Editing an antibody against a rhodanese domain-containing protein

A helical tyrosine, surrounded by light chain side chains, stood out at the site where an antibody Fv met its target, a rhodanese domain-containing protein from unclassified Chloroflexota. The site also offered hydrophobic helical residues, a glutamine and some glutamates. All structures and binding outcomes described here were computed, not measured.

Target sequence: MSEEPFIELEPEEAATMLDEGRLTVIDVRQPYEYTSGHIEDATLVPIEGLYSFARSLAEQNLAKDAPIMFVCAVGQRSAAAAEVAAIAGFTSVYNLAGGMSNWTYTGLPVVRGN

Starting antibody: VH: DVQLKQSGPGLVQPSQSLSITCTVSGFSLTKYSVHWVRQSPGKGLEWLGVIDVQGNTDYNAAFISRLTISKDNSKSQVFFKMNSLQANDTGIYYCGRQGRIGAMDYWGQGTSVTVSS VL: DIQMTQTTSSLSASLGDRVTISCRASQDIGRFLNWYQQKPDGTVKLLIYYTSRLESGVPSRFSGSGSGTDYSLTISNLEQEDIATYFCQQVNIKPYTFGGGTKLEIK

A model of the two together, with the target as the first chain:
Amino acid sequence: MSEEPFIELEPEEAATMLDEGRLTVIDVRQPYEYTSGHIEDATLVPIEGLYSFARSLAEQNLAKDAPIMFVCAVGQRSAAAAEVAAIAGFTSVYNLAGGMSNWTYTGLPVVRGN
Amino acid sequence: DVQLKQSGPGLVQPSQSLSITCTVSGFSLTKYSVHWVRQSPGKGLEWLGVIDVQGNTDYNAAFISRLTISKDNSKSQVFFKMNSLQANDTGIYYCGRQGRIGAMDYWGQGTSVTVSS
Amino acid sequence: DIQMTQTTSSLSASLGDRVTISCRASQDIGRFLNWYQQKPDGTVKLLIYYTSRLESGVPSRFSGSGSGTDYSLTISNLEQEDIATYFCQQVNIKPYTFGGGTKLEIK
């Protein structure tokens, strides 16, 4: 009974869902990490304190059934963000398996800047 | 079977350094952050710092000038070093794995440290 | 830093009793609070994370509740192995501060 409250997505699965317009991407890294390379159209919502992150996520005004993928460098910070989203009532929660490290190793596209 | 085993000295002279090695098994340091806490008679449990999966550290400001946390992923070891120990640094030092919602879900057995005059 | 206060430092109860241990935060921590059990030999075990979520393998007689600044751990049907010191910890923001602990004894 230790199932995670979210689903791990491999980069190719995530890319397919993005291409279909069926995935909102929240990047939870720090701004300098985001500007150095991120997934196109990812919204930056840094995680530092869990309660402040929960409030910042609520401010995005996303539908509770919207498919949302959280991303960080290697998947750990974003797993914490995914847990917070599940507690907040989101029902289609994903974590990018291996984070941006795995995304770039797979050869998927990255944009720079804001 | 997740386990964190701690080593290091029990008796330390004032102004010397404390070094503790936390050797982990049953999980990878590339997938879990490790925290350090101590327990002292005067101040109870105090969070000291964390090393994340990328090797980045964050320290309690009260200790940042004399504390270094590092690791070797290939050896499954986390290293704790604190300089300039004084009598009020006497206590039990623990490493612990970060689990769900920031909890330390597995703790080492503790290293008892006495700073004698 | 967020201060965590457990005003009861020591508590004595009988087997089978229901006990409640209180923990107060100096500011709203949004239920980002965990509970630990420290046995007399020094071993520490996670009991509850996020105020009320039971860690795997923890008996159902343990429960947690609270919101805002006020939190509690409840042990129903107290057993001999529950002799321990209980600590709360906020995990909202670093440094992740602990309460002073509540030592539970069985009389």
């Amino acid at each position: 009974m230790s199932e995670e409250p979210f689903i791990e997505l491999e980069p190719e699965e995530a890319a397919t869902m993005l291409d279909e317009g069926r995935l909102t991407v929240i990047d939870v890294r720090q701004p300098y990490e985001y500007t150095s390379g991120h997934i196109e159209d990812a919204t930056l919502v840094p995680i530092e304190g869990l309660y402040s992150f929960a409030r910042s996520l609520a401010e995005q005004n996303l539908a509770k059934d919207a498919p949302i993928m959280f991303v960080c460098a290697v998947g750990q910070r974003s797993a914490a963000a995914a847990e917070v989203a599940a507690i907040a009532g989101f029902t289609s929660v994903y974590n990018l398996a291996g984070g941006m490290s795995n995304w770039t190793y797979t050869g998927l596209p990255v944009v720079r800047g804001n | 079977d997740v386990q964190l085993k701690q080593s290091g000295p029990g008796l330390v002279q004032p102004s010397q350094s404390l070094s503790i090695t936390c050797t982990v098994s049953g999980f990878s340091l590339t997938k879990y952050s490790v925290h350090w806490v101590r327990q002292s008679p005067g101040k109870g449990l105090e969070w000291l710092g964390v090393i994340d999966v990328q090797g980045n550290t964050d320290y309690n400001a009260a200790f940042i000038s004399r504390l270094t946390i590092s690791k070797d992923n290939s050896k499954s070891q986390v290293f704790f070093k604190m300089n300039s120990l004084q009598a009020n640094d006497t206590g039990i030092y623990y490493c612990g794995r970060q689990g769900r919602i920031g909890a330390m879900d597995y703790w080492g057995q503790g290293t008892s440290v006495t700073v004698s005059s | 830093d967020i201060q965590m206060t457990q005003t009861t430092s020591s508590l004595s109860a009988s087997l089978g009793d229901r006990v409640t241990i209180s923990c107060r935060a100096s500011q709203d921590i949004g239920r980002f609070l965990n509970w630990y059990q420290q046995k007399p030999d020094g071993t520490v075990k996670l009991l509850i994370y996020y105020t009320s979520r039971l860690e795997s393998g923890v008996p159902s007689r343990f429960s947690g509740s609270g919101s805002g600044t006020d939190y509690s751990l409840t042990i129903s049907n107290l057993e001999q192995e529950d002799i321990a010191t209980y600590f709360c910890q906020q995990v909202n923001i670093k440094p992740y501060t602990f309460g002073g602990g509540t030592k539970l004894e069985i009389k």

Numbering runs sequentially along each chain and follows no antibody scheme. Each mutant was compared with the parent sequence, meaning the best design up to that point.

The first mutant changed light tyrosine 50 to glycine and ranked far worse. In CDR-L2, the tyrosine ring had rested against target Ile87. Glycine has no side chain to cover that hydrophobic residue, which may be why the antibody could no longer be placed reliably. The edit was dropped.

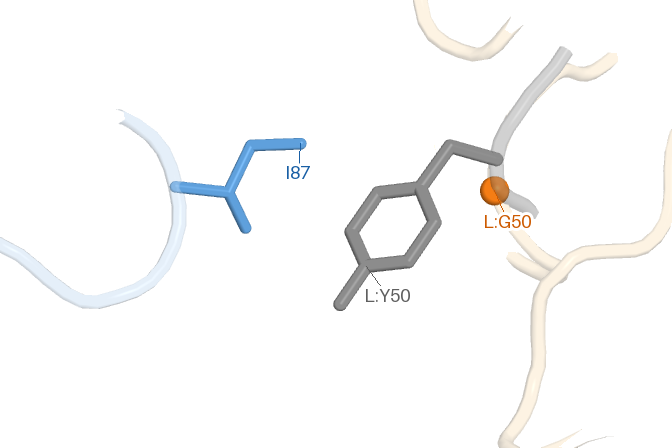
Light tyrosine 50 to glycine, with the old side chain in gray, the new residue in orange and target Ile87 in blue. Here and below, any dashes link polar atoms that lie close in one sampled model; only those that persist from model to model count as bonds in the text.

Changing light aspartate 28 to lysine made predicted binding much weaker. This CDR-L1 aspartate had lain against target Tyr51 and hydrogen-bonded to it. Lysine is longer and its charged tip cannot accept a hydrogen bond, so it probably could not fill that role. The mutant's binding geometry was uncertain, and aspartate stayed.

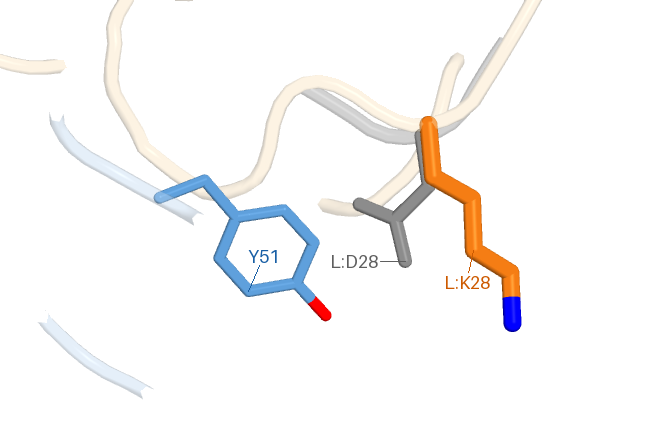
Light aspartate 28 to lysine beside target Tyr51, overlaid on the parent's pose.

Light isoleucine 93 to serine, in CDR-L3, was predicted to destabilize the complex greatly. Isoleucine had leaned on target Gly49, a loop residue whose lack of a side chain allows close approach. Small, polar serine may have left that surface uncovered, though no dependable model showed its contacts. The parent sequence stood.

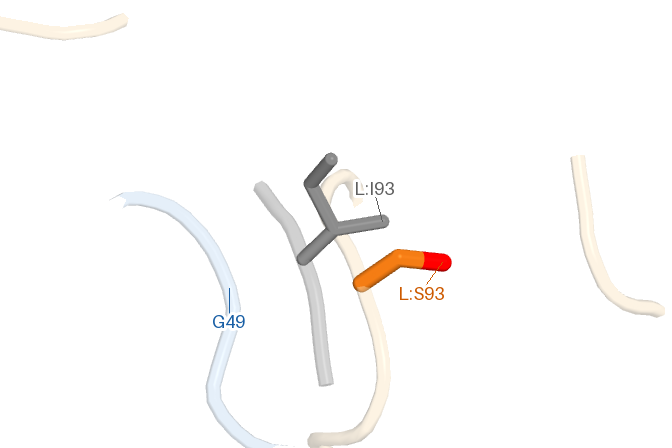
Light isoleucine 93 to serine, with target Gly49.

The next mutant combined heavy isoleucine 101 to glycine with light isoleucine 93 to leucine. It ranked far worse and was discarded. Heavy Ile101, in CDR-H3, had fitted against target Glu83 and Ile87 while its backbone hydrogen-bonded to Glu83. Glycine removes the side chain and can loosen a loop, while leucine changes the shape facing target Gly49. Either might explain the poorly defined complex.

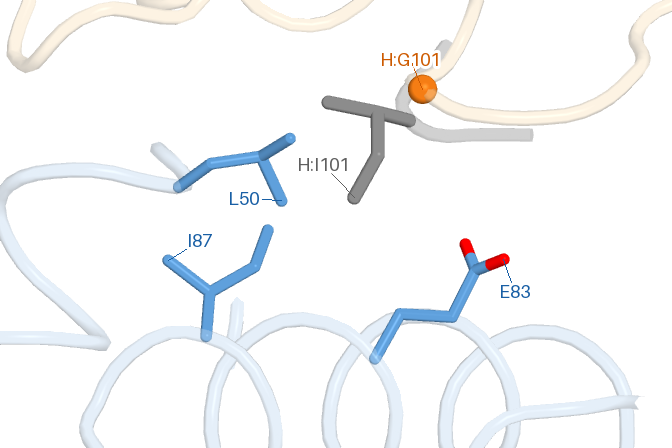
Heavy isoleucine 101 to glycine near target Leu50, Glu83 and Ile87, overlaid on the parent's pose.

Predicted binding was also much weaker for light phenylalanine 32 to alanine. The CDR-L1 ring had nestled among target Leu50, Tyr51 and Val84. A methyl group is presumably too small to span that hydrophobic patch, and the mutant found no convincing position. Phenylalanine was retained.

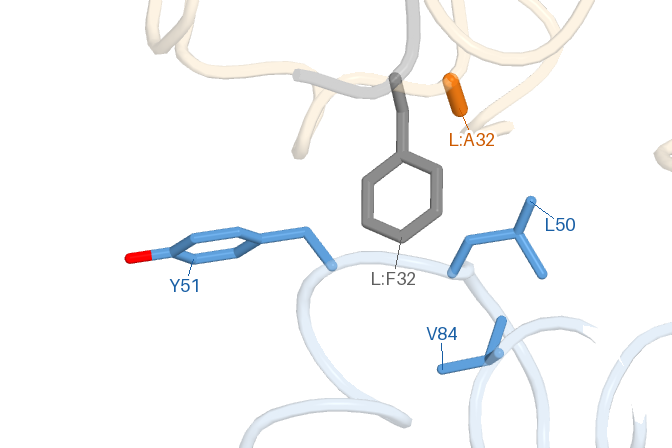
Light phenylalanine 32 to alanine, with target Leu50, Tyr51 and Val84.

Heavy isoleucine 101 to arginine ranked far worse and was set aside. Arginine might seem a natural partner for target Glu83, but no reliable arrangement emerged. Isoleucine had also contacted target Ile87, and a long, charged side chain was probably a poor substitute for that compact nonpolar fit.

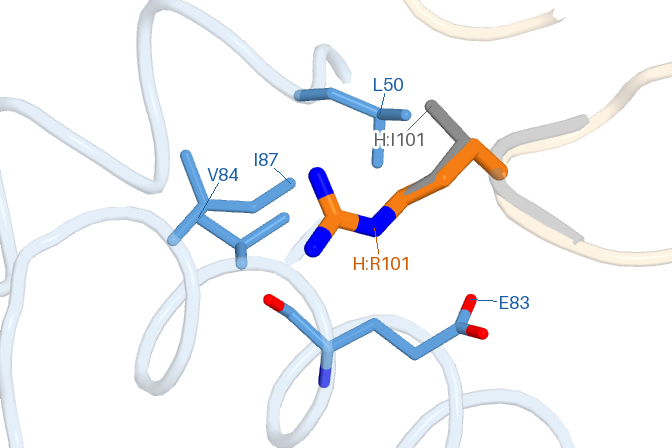
Heavy isoleucine 101 to arginine near target Leu50, Glu83, Val84 and Ile87, overlaid on the parent's pose.

Together, light phenylalanine 32 to leucine and light isoleucine 93 to leucine were predicted to destabilize the complex severely, and neither was kept. Both preserved hydrophobic character, yet the antibody's placement became doubtful. Shape may therefore matter, whether the flat ring against target Leu50, Tyr51 and Val84 or the branching beside Gly49.

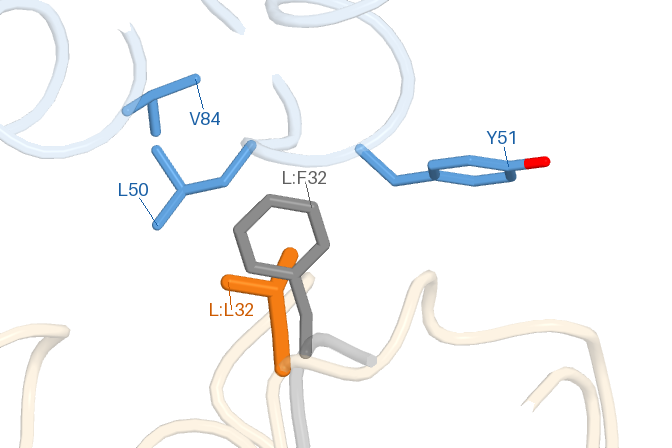
Light phenylalanine 32 to leucine, with target Leu50, Tyr51 and Val84.

Light asparagine 92 to aspartate ranked better. In CDR-L3, the asparagine had made a backbone-to-backbone hydrogen bond with target Leu50, touched Tyr51 and hydrogen-bonded to the Tyr51 backbone. Aspartate preserved all of this and added a hydrogen bond to the Leu50 backbone. These target residues sit where a loop enters a helix, and exposed backbone NH groups there would likely welcome a carboxylate. This mutant became the parent sequence.

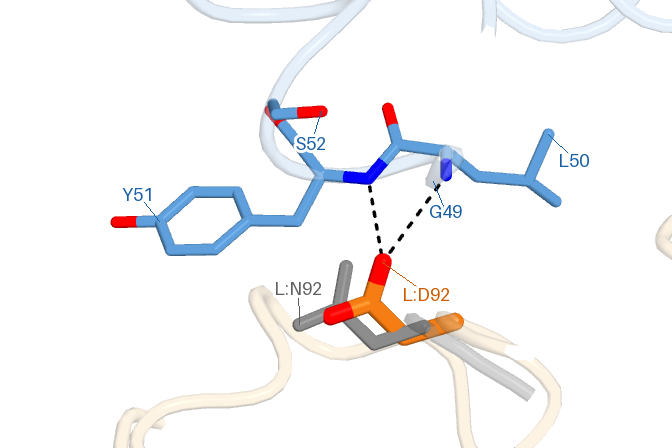
Light asparagine 92 to aspartate, with target Gly49, Leu50, Tyr51 and Ser52.

Pairing heavy isoleucine 101 to glutamate with light glycine 30 to tyrosine gave much weaker predicted binding. Glutamate put a negative charge where isoleucine had met target Glu83, and tyrosine added bulk where glycine had only grazed target Tyr51. Repulsion and crowding are both plausible, but the model was too uncertain to distinguish them. Both edits were dropped.

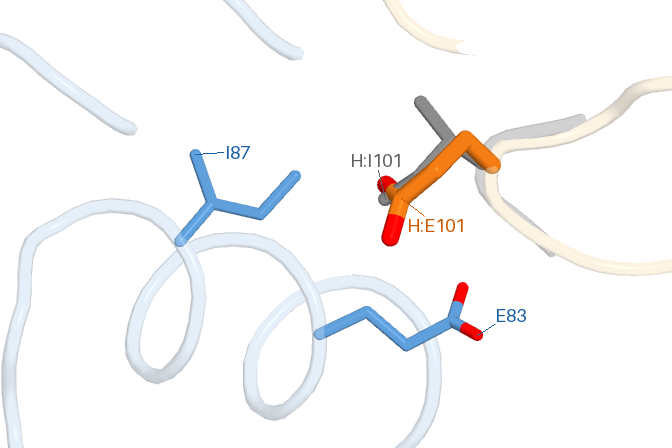
Heavy isoleucine 101 to glutamate near target Glu83 and Ile87, overlaid on the parent's pose.

Heavy aspartate 52 to tryptophan was predicted to stabilize the complex. The short CDR-H2 aspartate had hardly reached target Gln76. Tryptophan lay against it, and heavy Gln54 gained contact with Gln76 too. The broad ring probably filled spare room beside the glutamine. The edit joined light Asp92 in the parent sequence.

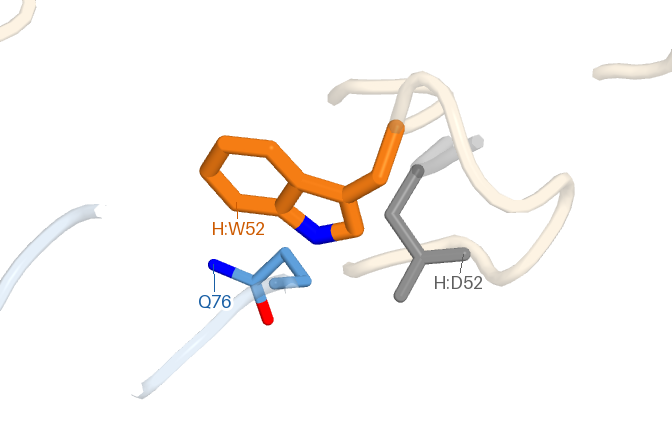
Heavy aspartate 52 to tryptophan, with target Gln76.

With light phenylalanine 32 to glycine, the antibody ranked far worse, so the parent sequence was unchanged. Like alanine, glycine removed the ring that had covered target Leu50, Tyr51 and Val84, and no clear binding mode remained. The gains elsewhere apparently could not compensate.

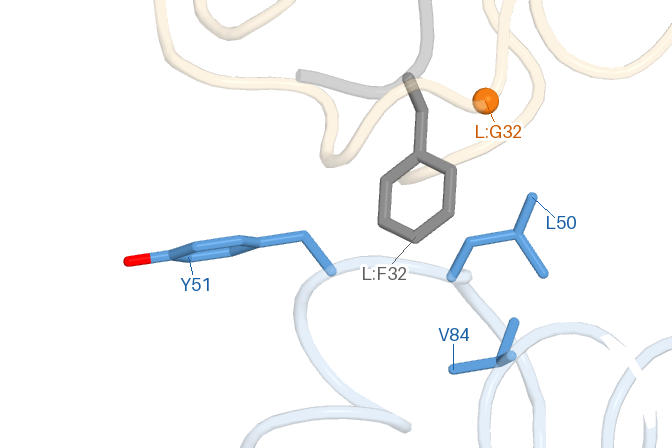
Light phenylalanine 32 to glycine, with target Leu50, Tyr51 and Val84.

Another mutant carried heavy aspartate 58 to arginine and light tyrosine 50 to arginine. Its predicted binding was much weaker, and it was rejected. Heavy Asp58, in CDR-H2, had only skimmed target Gln76, whereas light Tyr50 had covered Ile87. Losing that ring again is a reasonable suspect, but the paired edits and an unreliable structure left the cause open.

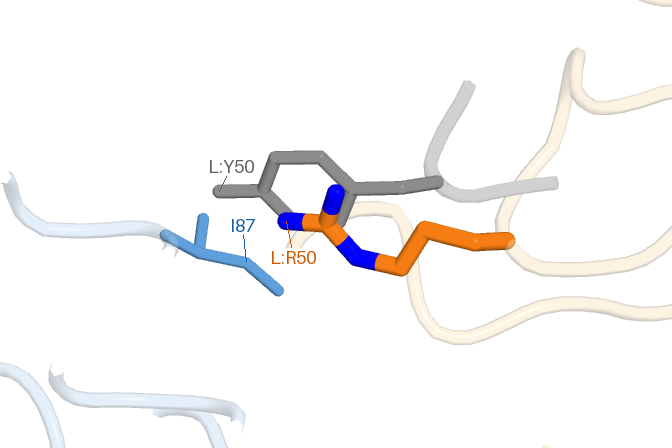
Light tyrosine 50 to arginine, with target Ile87.

Light isoleucine 29 to arginine, alongside light phenylalanine 32 to serine, was predicted to destabilize the complex greatly. Ile29 had made only marginal contact with target Tyr51, though arginine might have disturbed the CDR-L1 loop. Serine put a small polar group in place of the ring facing the hydrophobic patch. The complex could not be modelled with confidence, and neither edit went forward.

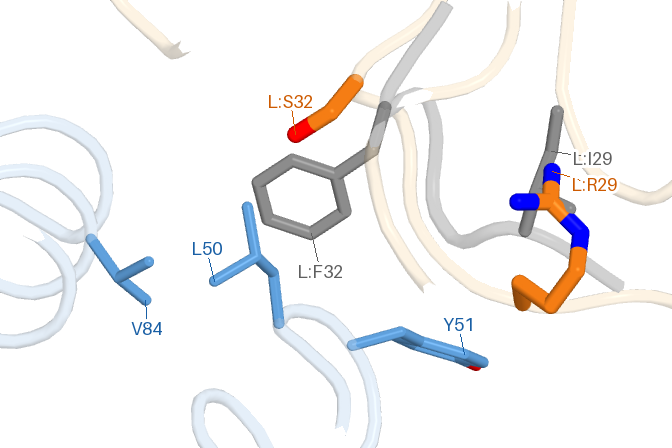
Light phenylalanine 32 to serine and isoleucine 29 to arginine near target Leu50, Tyr51 and Val84, overlaid on the parent's pose.

Light arginine 31 to lysine left predicted binding about the same. Neither residue at this CDR-L1 position touched the target consistently, and the positive charge was conserved, so there was probably little to gain or lose. The parent sequence kept arginine.

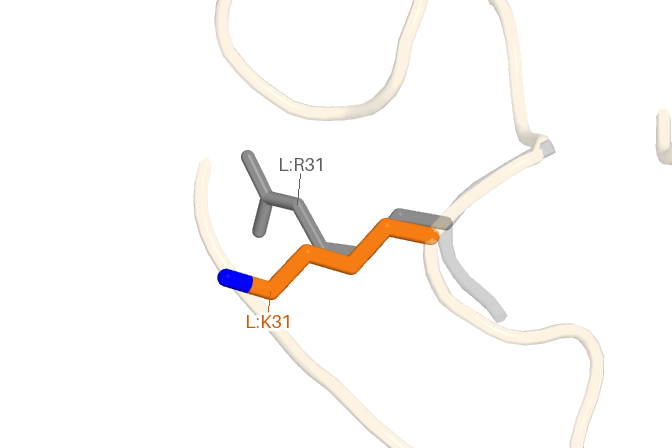
Light arginine 31 to lysine, with no target residue close enough to draw.

Heavy glutamine 98 to lysine and heavy arginine 100 to phenylalanine, both in CDR-H3, together ranked better. Gln98 had lacked a steady partner, whereas Lys98 formed a salt bridge with target Glu83. Arg100 had made salt bridges with target Glu4 and Glu83 in the starting design, but in the parent sequence it offered just a hydrogen bond to the target Glu3 backbone. Phe100 instead settled against target Pro5, Glu83, Ala86 and Ile87. Heavy Gln54 also gained a hydrogen bond to the target Gly75 backbone. Lysine may have handled the charge while the ring covered nonpolar surface, but neither edit was tested alone. Both were kept.

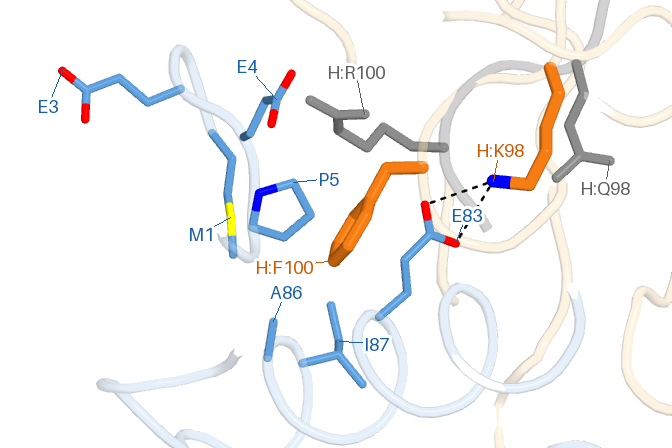
Heavy arginine 100 to phenylalanine and glutamine 98 to lysine, with target Met1, Glu3, Glu4, Pro5, Glu83, Ala86 and Ile87.

That mutant was the best overall, carrying light Asp92 and heavy Trp52, Lys98 and Phe100. It ranked far better than the start, and its interface was predicted with confidence.

Final antibody: VH: DVQLKQSGPGLVQPSQSLSITCTVSGFSLTKYSVHWVRQSPGKGLEWLGVIWVQGNTDYNAAFISRLTISKDNSKSQVFFKMNSLQANDTGIYYCGRKGFIGAMDYWGQGTSVTVSS VL: DIQMTQTTSSLSASLGDRVTISCRASQDIGRFLNWYQQKPDGTVKLLIYYTSRLESGVPSRFSGSGSGTDYSLTISNLEQEDIATYFCQQVDIKPYTFGGGTKLEIK

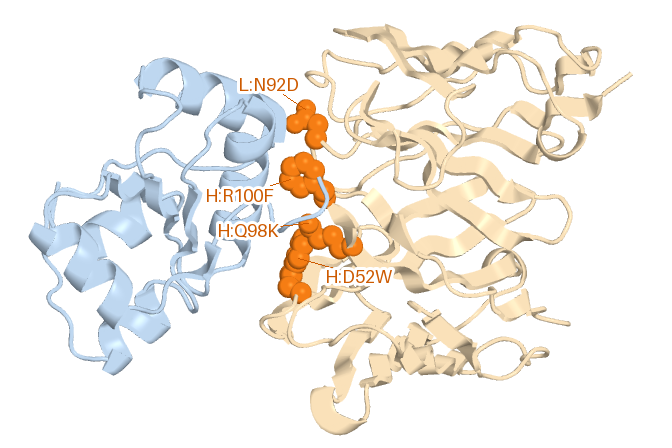
The final complex, with the target in pale blue, the antibody in pale orange and the changed side chains as orange spheres.

Around target Leu50 and Tyr51, the predictions favored an aromatic ring flanked by hydrogen bond acceptors: light Phe32 over the hydrophobic patch, light Asp28 at the tyrosine and light Asp92 at the backbone. Around target Glu83 and Ile87, they favored nonpolar cover from heavy Phe100, heavy Ile101 and light Tyr50, with positive charge supplied by heavy Lys98. Target Val74 to Gln76 suited a large ring at heavy 52 and a polar glutamine at heavy 54. In the final model, heavy Lys31 also paired with target Glu4, and light Arg53 lay against Ile87.

The predictions argued against shrinking light Phe32, Tyr50 or Ile93, reversing the charge of light Asp28, or placing a charge at heavy 101. They favored keeping those residues while adding contact where a side chain fell short or a backbone group could take another partner.